A guided walk across an antibody–fimbrial protein interface

The target is a fimbrial protein from Enterobacter agglomerans, possibly only one domain of it. Fimbriae are hairlike fibers on the surfaces of bacteria.

Target sequence: MSVKNIPIYSKRTTVVILALSTFAVQPGVHAEQKGDERLVEFHGTLRKKPCHVAGGQDINVQFGNIGINRVDGQRYVKPVPYTLTCDEVNKAWSLGLSIKGIPAGFESTALKTSVAGLGIRILQNGKPLQINAVIPVNYQNPPVLQAVPVREEGTVLSEQDFSLTATLVAAYQ

The site is mostly loops. One stretch runs from Lys78 to Lys91, another from Tyr139 to Val144, with Asn125, Gly126 and the strand residue Gln146 at one edge. It mixes prolines and other nonpolar residues with exposed backbone, an acidic pair (Asp87, Glu88) and two lysines.

The binder is an antibody Fv. Its heavy chain mainly covers Thr83 to Lys91 and Tyr139 to Pro142; its light chain covers the Pro79–Pro81, Asn125 and Val144 side. Numbers run sequentially along each chain, and residues not labeled heavy or light belong to the target. Structures and outcomes alike are computed, not measured, so whether any of these antibodies binds is unknown.

Starting antibody, heavy then light: VH: EVQLQQSGAELVRPGALVKLSCKASGFTIIKYNIHWVKQRPEQGLELIGWIDALEDTSIYDPKFQDKASITADTSSNTAYLQLSSLTSEDTAVYYCARQNQRRLDYWGQGTTLTVSS VL: DIKMTQSPSSMSASLGESVTITCKASRDILGQLSWYQQKPWKSPKTLIYYAEVLKDGVPSRFSGSGSGQDYSLTISSLESDDTATYYCLQGLELPFTFGSGTKLELK

The two are predicted to dock like this:
């Protein structure tokens, strides 16, 4: 029961603005302080309200059956159908969007899949996007995101299922 | 419920100026671009321009650059289309529409403007 | 600006038939195509976005397809309620641009 029965807790921490600034600006004064002084600390966290991608739900991109020999970084392009919802907006705030995941070893703009030599390239407005990089976005006109299978040069693919996961993050900077 | 409520029909003379309104409810116009679209009788849909009310920036199709002025009042959650130097070619139905992502997902009911001498 | 070429400009079909309307963009629009239905005296309503995703509440007899520059809207098992003018819209670049429209009438 060591801490929960303290009757009034408003005195936990102190940041005294006066103590930081007024102590530094008393030159030539010979006043003696008498009496009891206690520092009062004020703490808080200013936060912007969060942004949400797809309302907090997973985004599922299904490629279906793709031809082993037809994976060329151009065929089988699929949209990444995200939605972007921010509780608050302000023109002074910078909104960033990123896709977080494990990059493919052969291409930093592609996500690693469960299949060696097979990656999923992410496109921002038709151009490759660095995995884990934050891009600035306009809330009213967010970028088009797409995904396309890509093969490491020289890889021989075999029939199998593939999967990967990544996280789409929207946040103020 | 998202709605765009437009002002009523207008009958005006050539050379006049008119200001049409589009009041949004169910969302704030600082979060979504508002587009204005013209449709002449028996014709297709034609973009006039849009406003980004967060940035307070209006962009126009060049055809309407000297015809239209698009503004917004964020306190009343209302977008406006002002048309000047009216001619019979301005006779049309005018729609406002909300941009969501890369589409226009909600439309006002339209305002019929008739320019007649 | 991206030009949208929509065809046909009009068509007639019977109840229960299937029809296809096409839109061709002047360049690759990355699947950023939406389809709208406009009934007489009414504002347009969204049917499909991202080329193939049905808006909630739209009957499954509507479907969209396409990529790159070539897109289509298919209406299977036509109903009398489908009499309308249909428009495509590219949403890749502002200004967004409409197709010229396709007027669908039942025989």

This antibody is the first incumbent. Each mutant is compared with the incumbent of the moment and replaces it only if it ranks higher.

The first mutant changes heavy glutamine 101 to tryptophan, in the third heavy loop. It is predicted to be highly damaging, and the incumbent stays. Heavy Gln101 hydrogen-bonds through its side chain to the backbone of Tyr82 and touches Pro142. With tryptophan, the model finds no placement it trusts, perhaps because so large a side chain is hard to fit here.

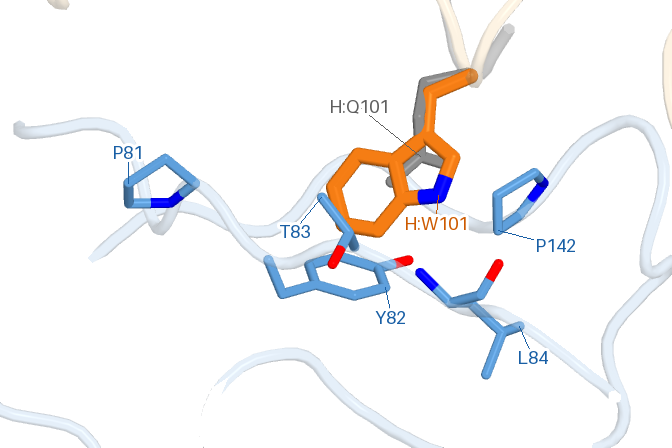
Heavy glutamine 101 (gray) to tryptophan (orange), beside target residues Tyr82, Thr83 and Pro142 (blue). In every panel, a dashed line is a polar contact in that particular model; the discussion ignores those that don't recur across predictions.

The next mutant changes heavy glutamine 101 to lysine. It is predicted to be advantageous and becomes the incumbent. The bond to Tyr82 and the contact with Pro142 give way to a hydrogen bond and packing with Thr83. Elsewhere, heavy Asp52 gains a bond to Asn138, while two light-chain contacts disappear. A flexible, polar side chain may suit Thr83, though the contacts alone don't settle why this ranks higher.

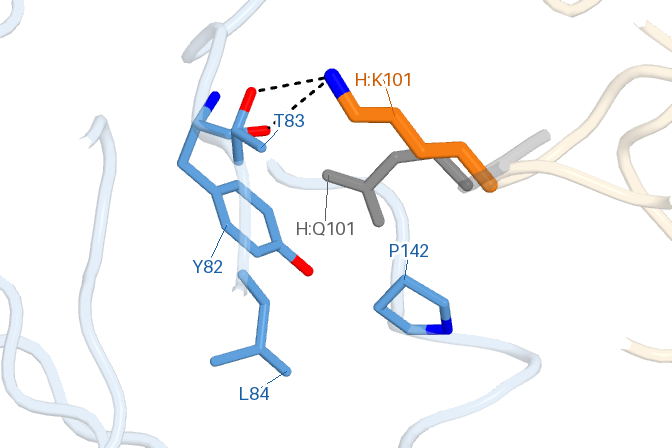
Heavy glutamine 101 to lysine, with Tyr82, Thr83, Leu84 and Pro142.

Now heavy lysine 101 to asparagine is paired with light lysine 55 to arginine, in the second light loop. The pair ranks higher and is carried forward. Heavy Asn101 packs against Thr83, Leu84 and Pro142, and its side chain hydrogen-bonds to the backbone of Leu84; lysine reached only Thr83. Light residue 55 has no steady target contact before or after. The likelier source of the predicted gain is the compact, polar asparagine, but the two mutations are not separated.

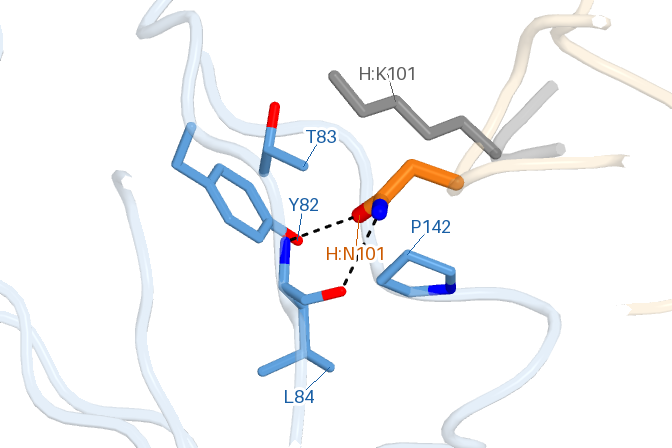
Heavy lysine 101 to asparagine, with Thr83, Leu84 and Pro142.

Four mutations come together next: heavy aspartate 52 to asparagine, heavy asparagine 100 to phenylalanine, heavy asparagine 101 to arginine, and light leucine 30 to tyrosine. The mutant shows a large predicted loss, and the incumbent stays. Heavy Asn101 has the contacts just described, and light Leu30 packs on Asn125, Gly126 and Val144. The model gives no reliable placement for the mutant, so no contacts can assign blame; three larger side chains arriving at once may be hard to accommodate.

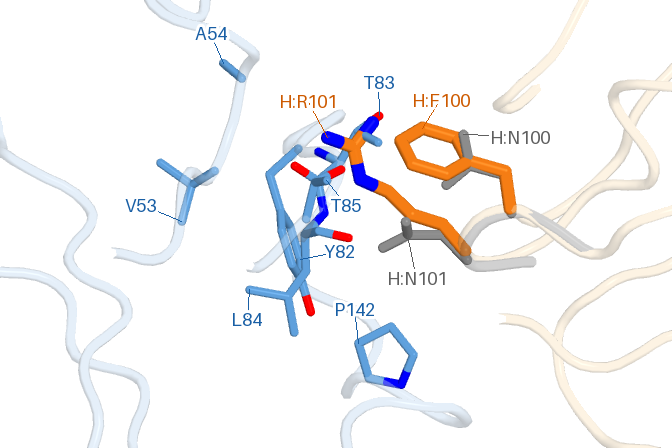
Heavy asparagine 101 to arginine and asparagine 100 to phenylalanine, laid onto the earlier design's pose near Thr83, Leu84 and Pro142.

Heavy tyrosine 32 to phenylalanine, in the first heavy loop, is tested with light tyrosine 49 to methionine, a framework position without steady target contact. The mutant ranks lower and is set aside. Heavy Phe32 packs on Thr85 more firmly than tyrosine did, but heavy Lys31 loses its backbone hydrogen bond to Gln140 and heavy Asn101 loses Leu84. Both mutations remove a polar hydroxyl, which may matter, but neither can be singled out.

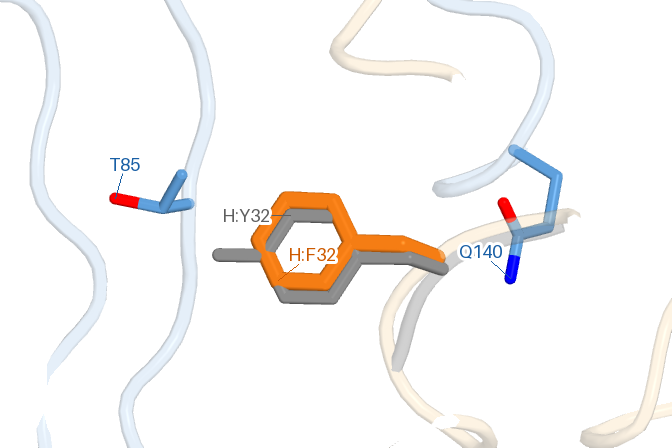
Heavy tyrosine 32 to phenylalanine, with Thr85 and Gln140.

The following mutant combines heavy tyrosine 32 to histidine, aspartate 52 to leucine, asparagine 101 to isoleucine and arginine 103 to tyrosine. It is predicted to weaken binding, so the incumbent remains. Heavy Ile101 still packs on Thr83, Leu84 and Pro142 but cannot make the side-chain hydrogen bond to Leu84's backbone. Heavy Tyr103 loses the bond to Thr83 that arginine made. Lost polar contacts plausibly contribute.

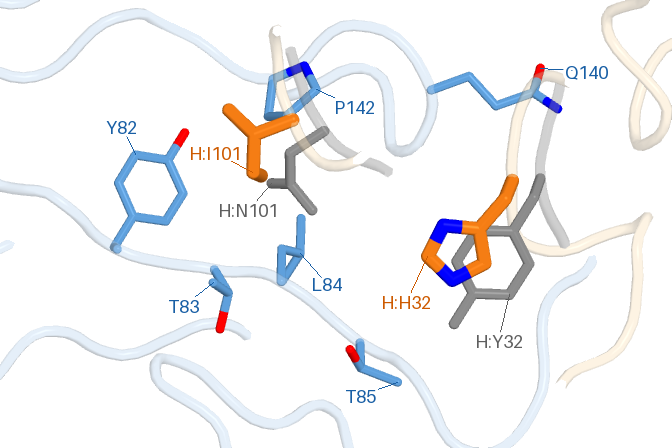
Heavy asparagine 101 to isoleucine and tyrosine 32 to histidine, with Thr83, Leu84, Thr85 and Gln140.

Here heavy isoleucine 30 to leucine and asparagine 33 to arginine join light leucine 30 to glutamate and glutamate 52 to aspartate. The group is predicted to be severely damaging and is dropped. In the incumbent, heavy Ile30 packs on Val89, light Leu30 on Asn125, Gly126 and Val144, and light Glu52 forms a salt bridge with Lys78. The mutant has no dependable modelled placement. Putting a charge where light Leu30 makes nonpolar contact may be costly, but the test does not isolate it.

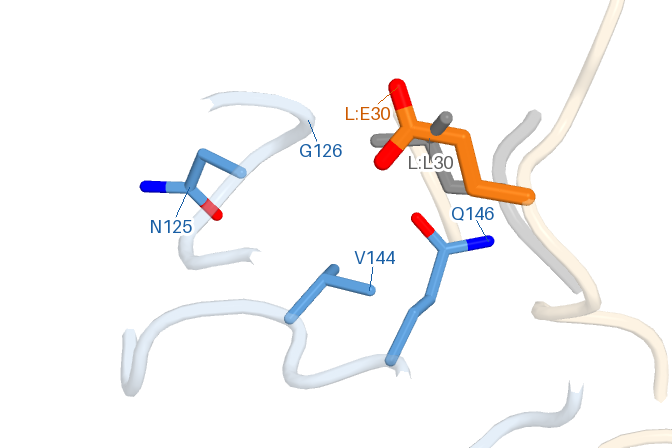
Light leucine 30 to glutamate, with Asn125, Gly126, Val144 and Gln146.

Heavy asparagine 101 to threonine is tried alone. The modelled interaction gets weaker, and asparagine stays. Threonine keeps Pro142 but loses Thr83, Leu84 and the hydrogen bond to Leu84's backbone. Heavy Arg103 also loses its bond to Thr83. Threonine is polar too, but its shorter side chain may not reach as asparagine does.

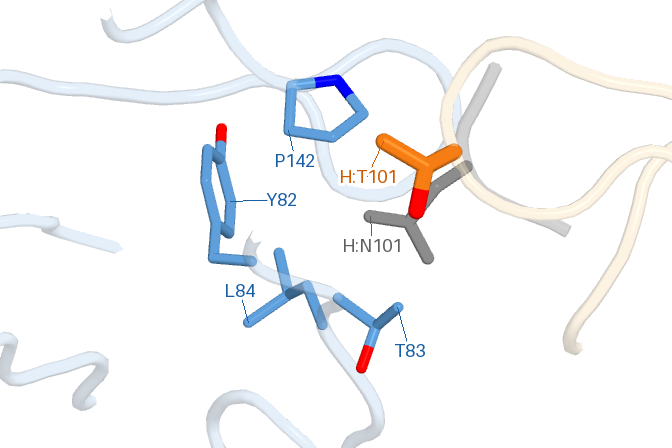
Heavy asparagine 101 to threonine, with Thr83, Leu84 and Pro142.

Two heavy mutations follow: lysine 31 to glutamine, and leucine 54 to serine in the second loop. Together they bring a large predicted loss, and the incumbent stands. Heavy Gln31 hydrogen-bonds to the backbone of Cys86 and Asp87 but gives up packing on Val89. Heavy Ser54 gains hydrogen bonds to Lys91 and Tyr139 but loses leucine's packing on Val89, Asn90 and Lys91. The new polar contacts may not repay the lost nonpolar ones.

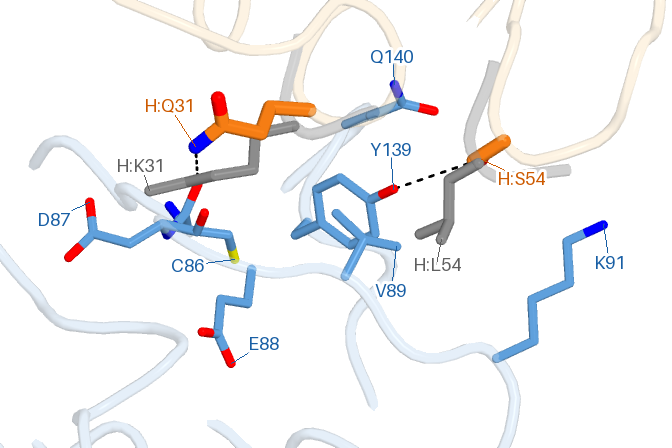
Heavy lysine 31 to glutamine and leucine 54 to serine, with Cys86, Asp87, Val89, Lys91 and Tyr139.

The next group is heavy tyrosine 32 to methionine, asparagine 33 to serine and asparagine 100 to phenylalanine, with light leucine 30 to histidine. It ranks lower and is not kept. Heavy Phe100 gains packing on Thr83 and Thr85, and light His30 keeps Asn125 and Gly126 but loses Val144. Heavy Asn101 loses Leu84, and heavy Arg103 loses Thr83. Polar histidine may suit Val144 less well than leucine, though that is only one change among many.

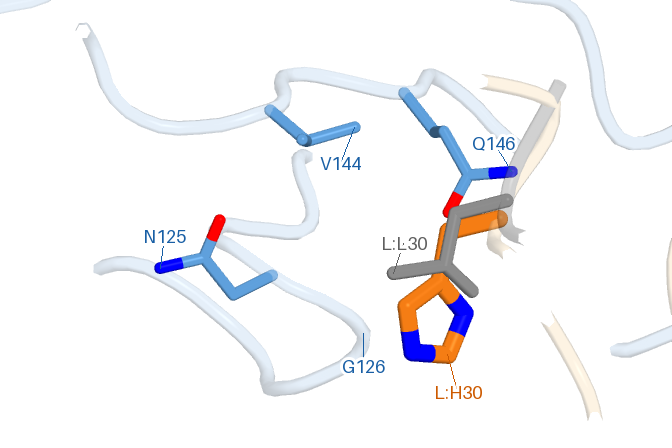
Light leucine 30 to histidine, with Asn125, Gly126, Val144 and Gln146.

Another foursome pairs heavy isoleucine 30 to threonine, lysine 31 to leucine and aspartate 52 to asparagine with light glutamine 32 to valine, in the first light loop. It is predicted to strengthen binding and becomes the incumbent. Heavy Thr30 trades packing on Val89 for a backbone hydrogen bond to Gln140. Heavy Leu31 gives up lysine's hydrogen bonds but packs on Asp87, Glu88, Val89 and Tyr139. Light Val32 keeps Val144. Broader nonpolar contact from leucine may help, but the credit belongs to the group.

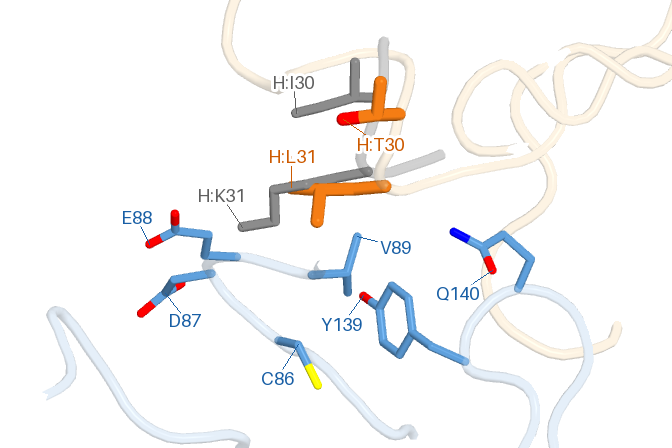
Heavy lysine 31 to leucine and isoleucine 30 to threonine, with Asp87, Glu88, Val89, Tyr139 and Gln140.

Light valine 32 to tryptophan is a single mutation. It is predicted to be strongly damaging, and valine stays. Valine packs on Val144; with tryptophan, the model cannot place the antibody with confidence. The much greater bulk is a plausible cause.

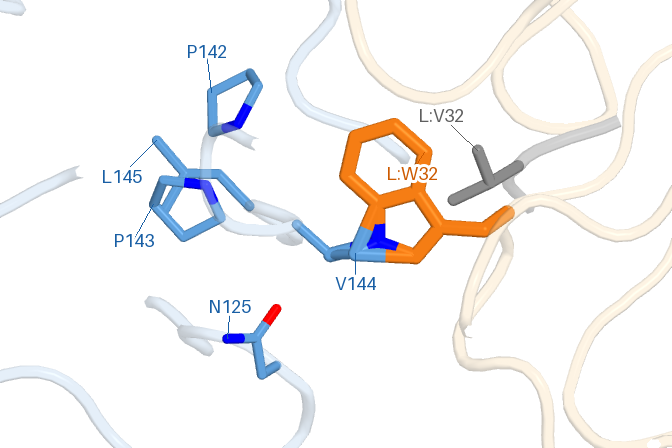
Light valine 32 to tryptophan, with Asn125, Pro143 and Val144.

Next come heavy threonine 30 to isoleucine and three light mutations: glycine 31 to tyrosine, valine 32 to methionine and leucine 94 to lysine. The mutant ranks lower and is left behind. Light Tyr31 gains contacts with Pro79, Val144 and Gln146 and hydrogen bonds to the backbone of Val80 and Leu145; light Met32 keeps Val144. Against that, heavy Gln99 loses its bond to Asn141 and light Tyr50 loses Pro79. The contacts do not clearly explain the result.

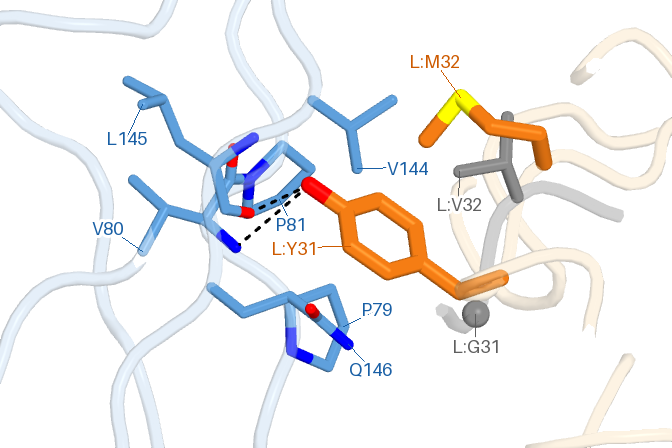
Light glycine 31 to tyrosine and valine 32 to methionine, with Pro79, Val80, Val144, Leu145 and Gln146.

Heavy asparagine 101 to histidine is combined with light leucine 94 to tyrosine, in the third light loop. The pair is predicted to be damaging, and the incumbent stays. Heavy His101 keeps the hydrogen bond to Leu84's backbone but swaps packing on Leu84 for Tyr82. Light Tyr94 bonds to Asn141, while heavy Gln99 loses its own bond there. These contacts look nearly balanced and leave the loss unexplained.

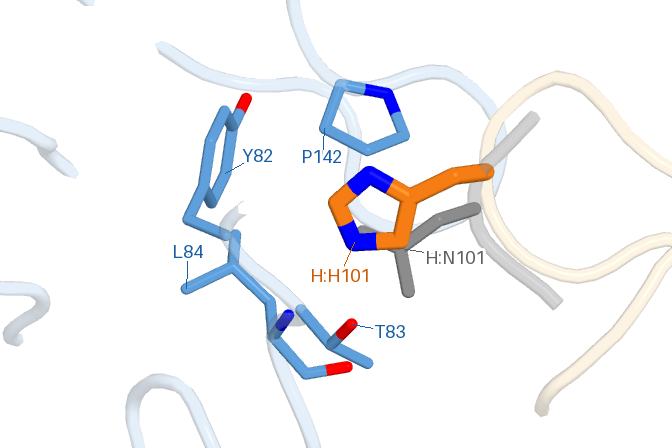
Heavy asparagine 101 to histidine, with Tyr82, Thr83, Leu84 and Pro142.

This mutant carries heavy threonine 30 to isoleucine, leucine 54 to glutamate and asparagine 101 to arginine, plus light valine 53 to isoleucine. It ranks far lower, and nothing is carried forward. Heavy Arg101 turns to Tyr139, keeping Pro142 but losing Thr83 and Leu84. Heavy Glu54 keeps Val89 but not Lys91, and light Ile53 still packs on Pro81. Arginine's size and charge may fit poorly beside Leu84, though the group hides each share.

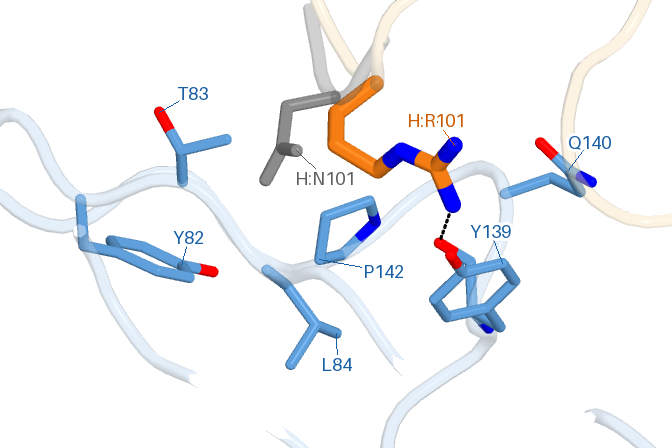
Heavy asparagine 101 to arginine, with Thr83, Leu84, Tyr139 and Pro142.

Heavy leucine 31 to phenylalanine, tyrosine 32 to threonine and asparagine 33 to leucine are joined by light leucine 30 to phenylalanine. The result is a large predicted loss, and the incumbent remains. Heavy Phe31 keeps Asp87, Glu88 and Val89 but loses Tyr139; heavy Thr32 loses tyrosine's hydrogen bond to Tyr139. Light Phe30 loses Asn125 and Val144. Larger aromatic side chains may fit less well at these two leucine positions, but the losses cannot be divided.

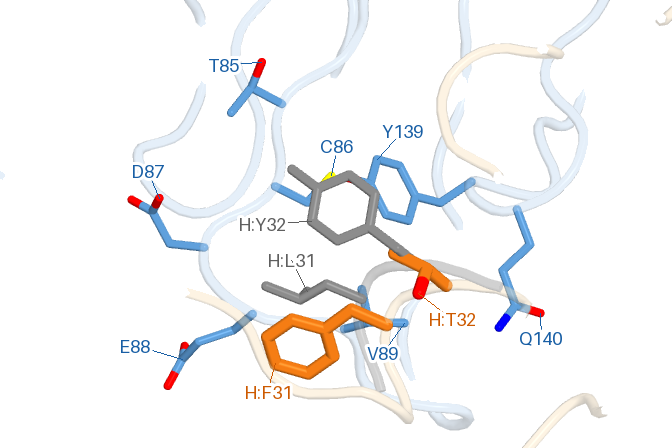
Heavy leucine 31 to phenylalanine and tyrosine 32 to threonine, with Asp87, Glu88, Val89, Tyr139 and Gln140.

The last mutant takes heavy threonine 30 to isoleucine, leucine 31 to lysine and asparagine 52 to aspartate, with light valine 32 to methionine. It is predicted to be severely damaging, so the incumbent holds. Heavy Lys31 regains hydrogen bonds to Cys86 and Gln140 but loses packing on Asp87, Glu88 and Tyr139. Light Met32 still touches Val144. Lost nonpolar contact at heavy 31 is a reasonable suspect, not an isolated one.

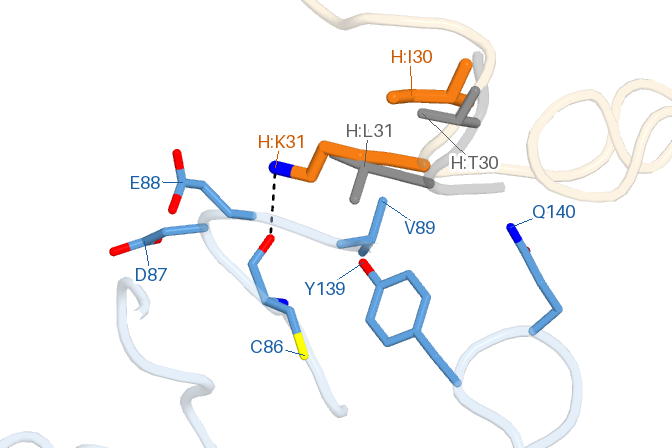
Heavy leucine 31 to lysine and threonine 30 to isoleucine, with Cys86, Asp87, Val89, Tyr139 and Gln140.

The overall best is therefore the incumbent that arose with heavy Thr30, Leu31 and Asn52 and light Val32, on top of heavy Asn101 and light Arg55. It ranks far higher than the starting antibody.

Best antibody, heavy then light: VH: EVQLQQSGAELVRPGALVKLSCKASGFTITLYNIHWVKQRPEQGLELIGWINALEDTSIYDPKFQDKASITADTSSNTAYLQLSSLTSEDTAVYYCARQNNRRLDYWGQGTTLTVSS VL: DIKMTQSPSSMSASLGESVTITCKASRDILGVLSWYQQKPWKSPKTLIYYAEVLRDGVPSRFSGSGSGQDYSLTISSLESDDTATYYCLQGLELPFTFGSGTKLELK

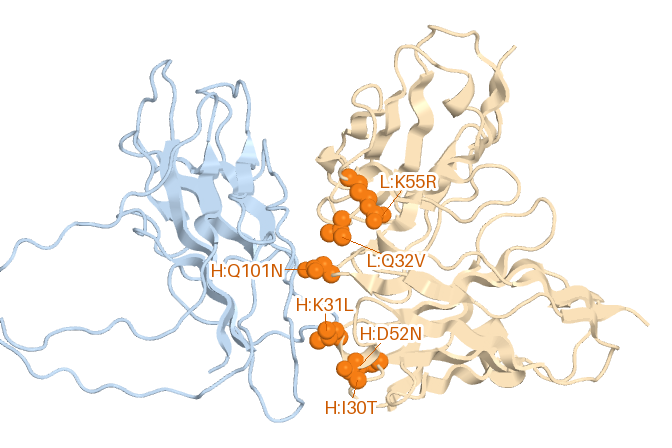
The whole complex, target pale blue and antibody pale orange, with side chains that differ from the start as orange spheres.

What does this target want from a binder? The predictions favor a compact, polar side chain at heavy 101, where asparagine packs on Thr83, Leu84 and Pro142 and bonds to Leu84's backbone. Tryptophan and threonine each rank lower when tested alone; isoleucine, histidine and arginine do so only in groups. Keeping the backbone bond is not sufficient, as histidine shows.

At heavy 31, leucine is favored over lysine, glutamine and phenylalanine beside Val89 and Tyr139, even with acidic residues close by, though every comparison includes other mutations. Heavy Leu54 deserves similar care: serine and glutamate both appear in strongly losing groups. Threonine at heavy 30 belongs to the best antibody, but its own contribution is unknown.

On the light chain, a small nonpolar residue at position 32 suits Val144. Tryptophan there is the clearest thing to avoid, and methionine appears only in losing groups. Leucine at light 30 is the safest choice so far, since tyrosine, glutamate, histidine and phenylalanine all occur in losing groups. Keeping heavy Gln99 and Arg102 and light Tyr50 and Glu52 preserves contacts with Gln140, Pro142, the Pro79–Pro81 stretch and Lys78, but the value of the first three is untested, and light Glu52 was changed only within a group. Above all, the predictions advise against adding bulk at heavy 101 or light 32, and against counting new contacts as proof of improvement.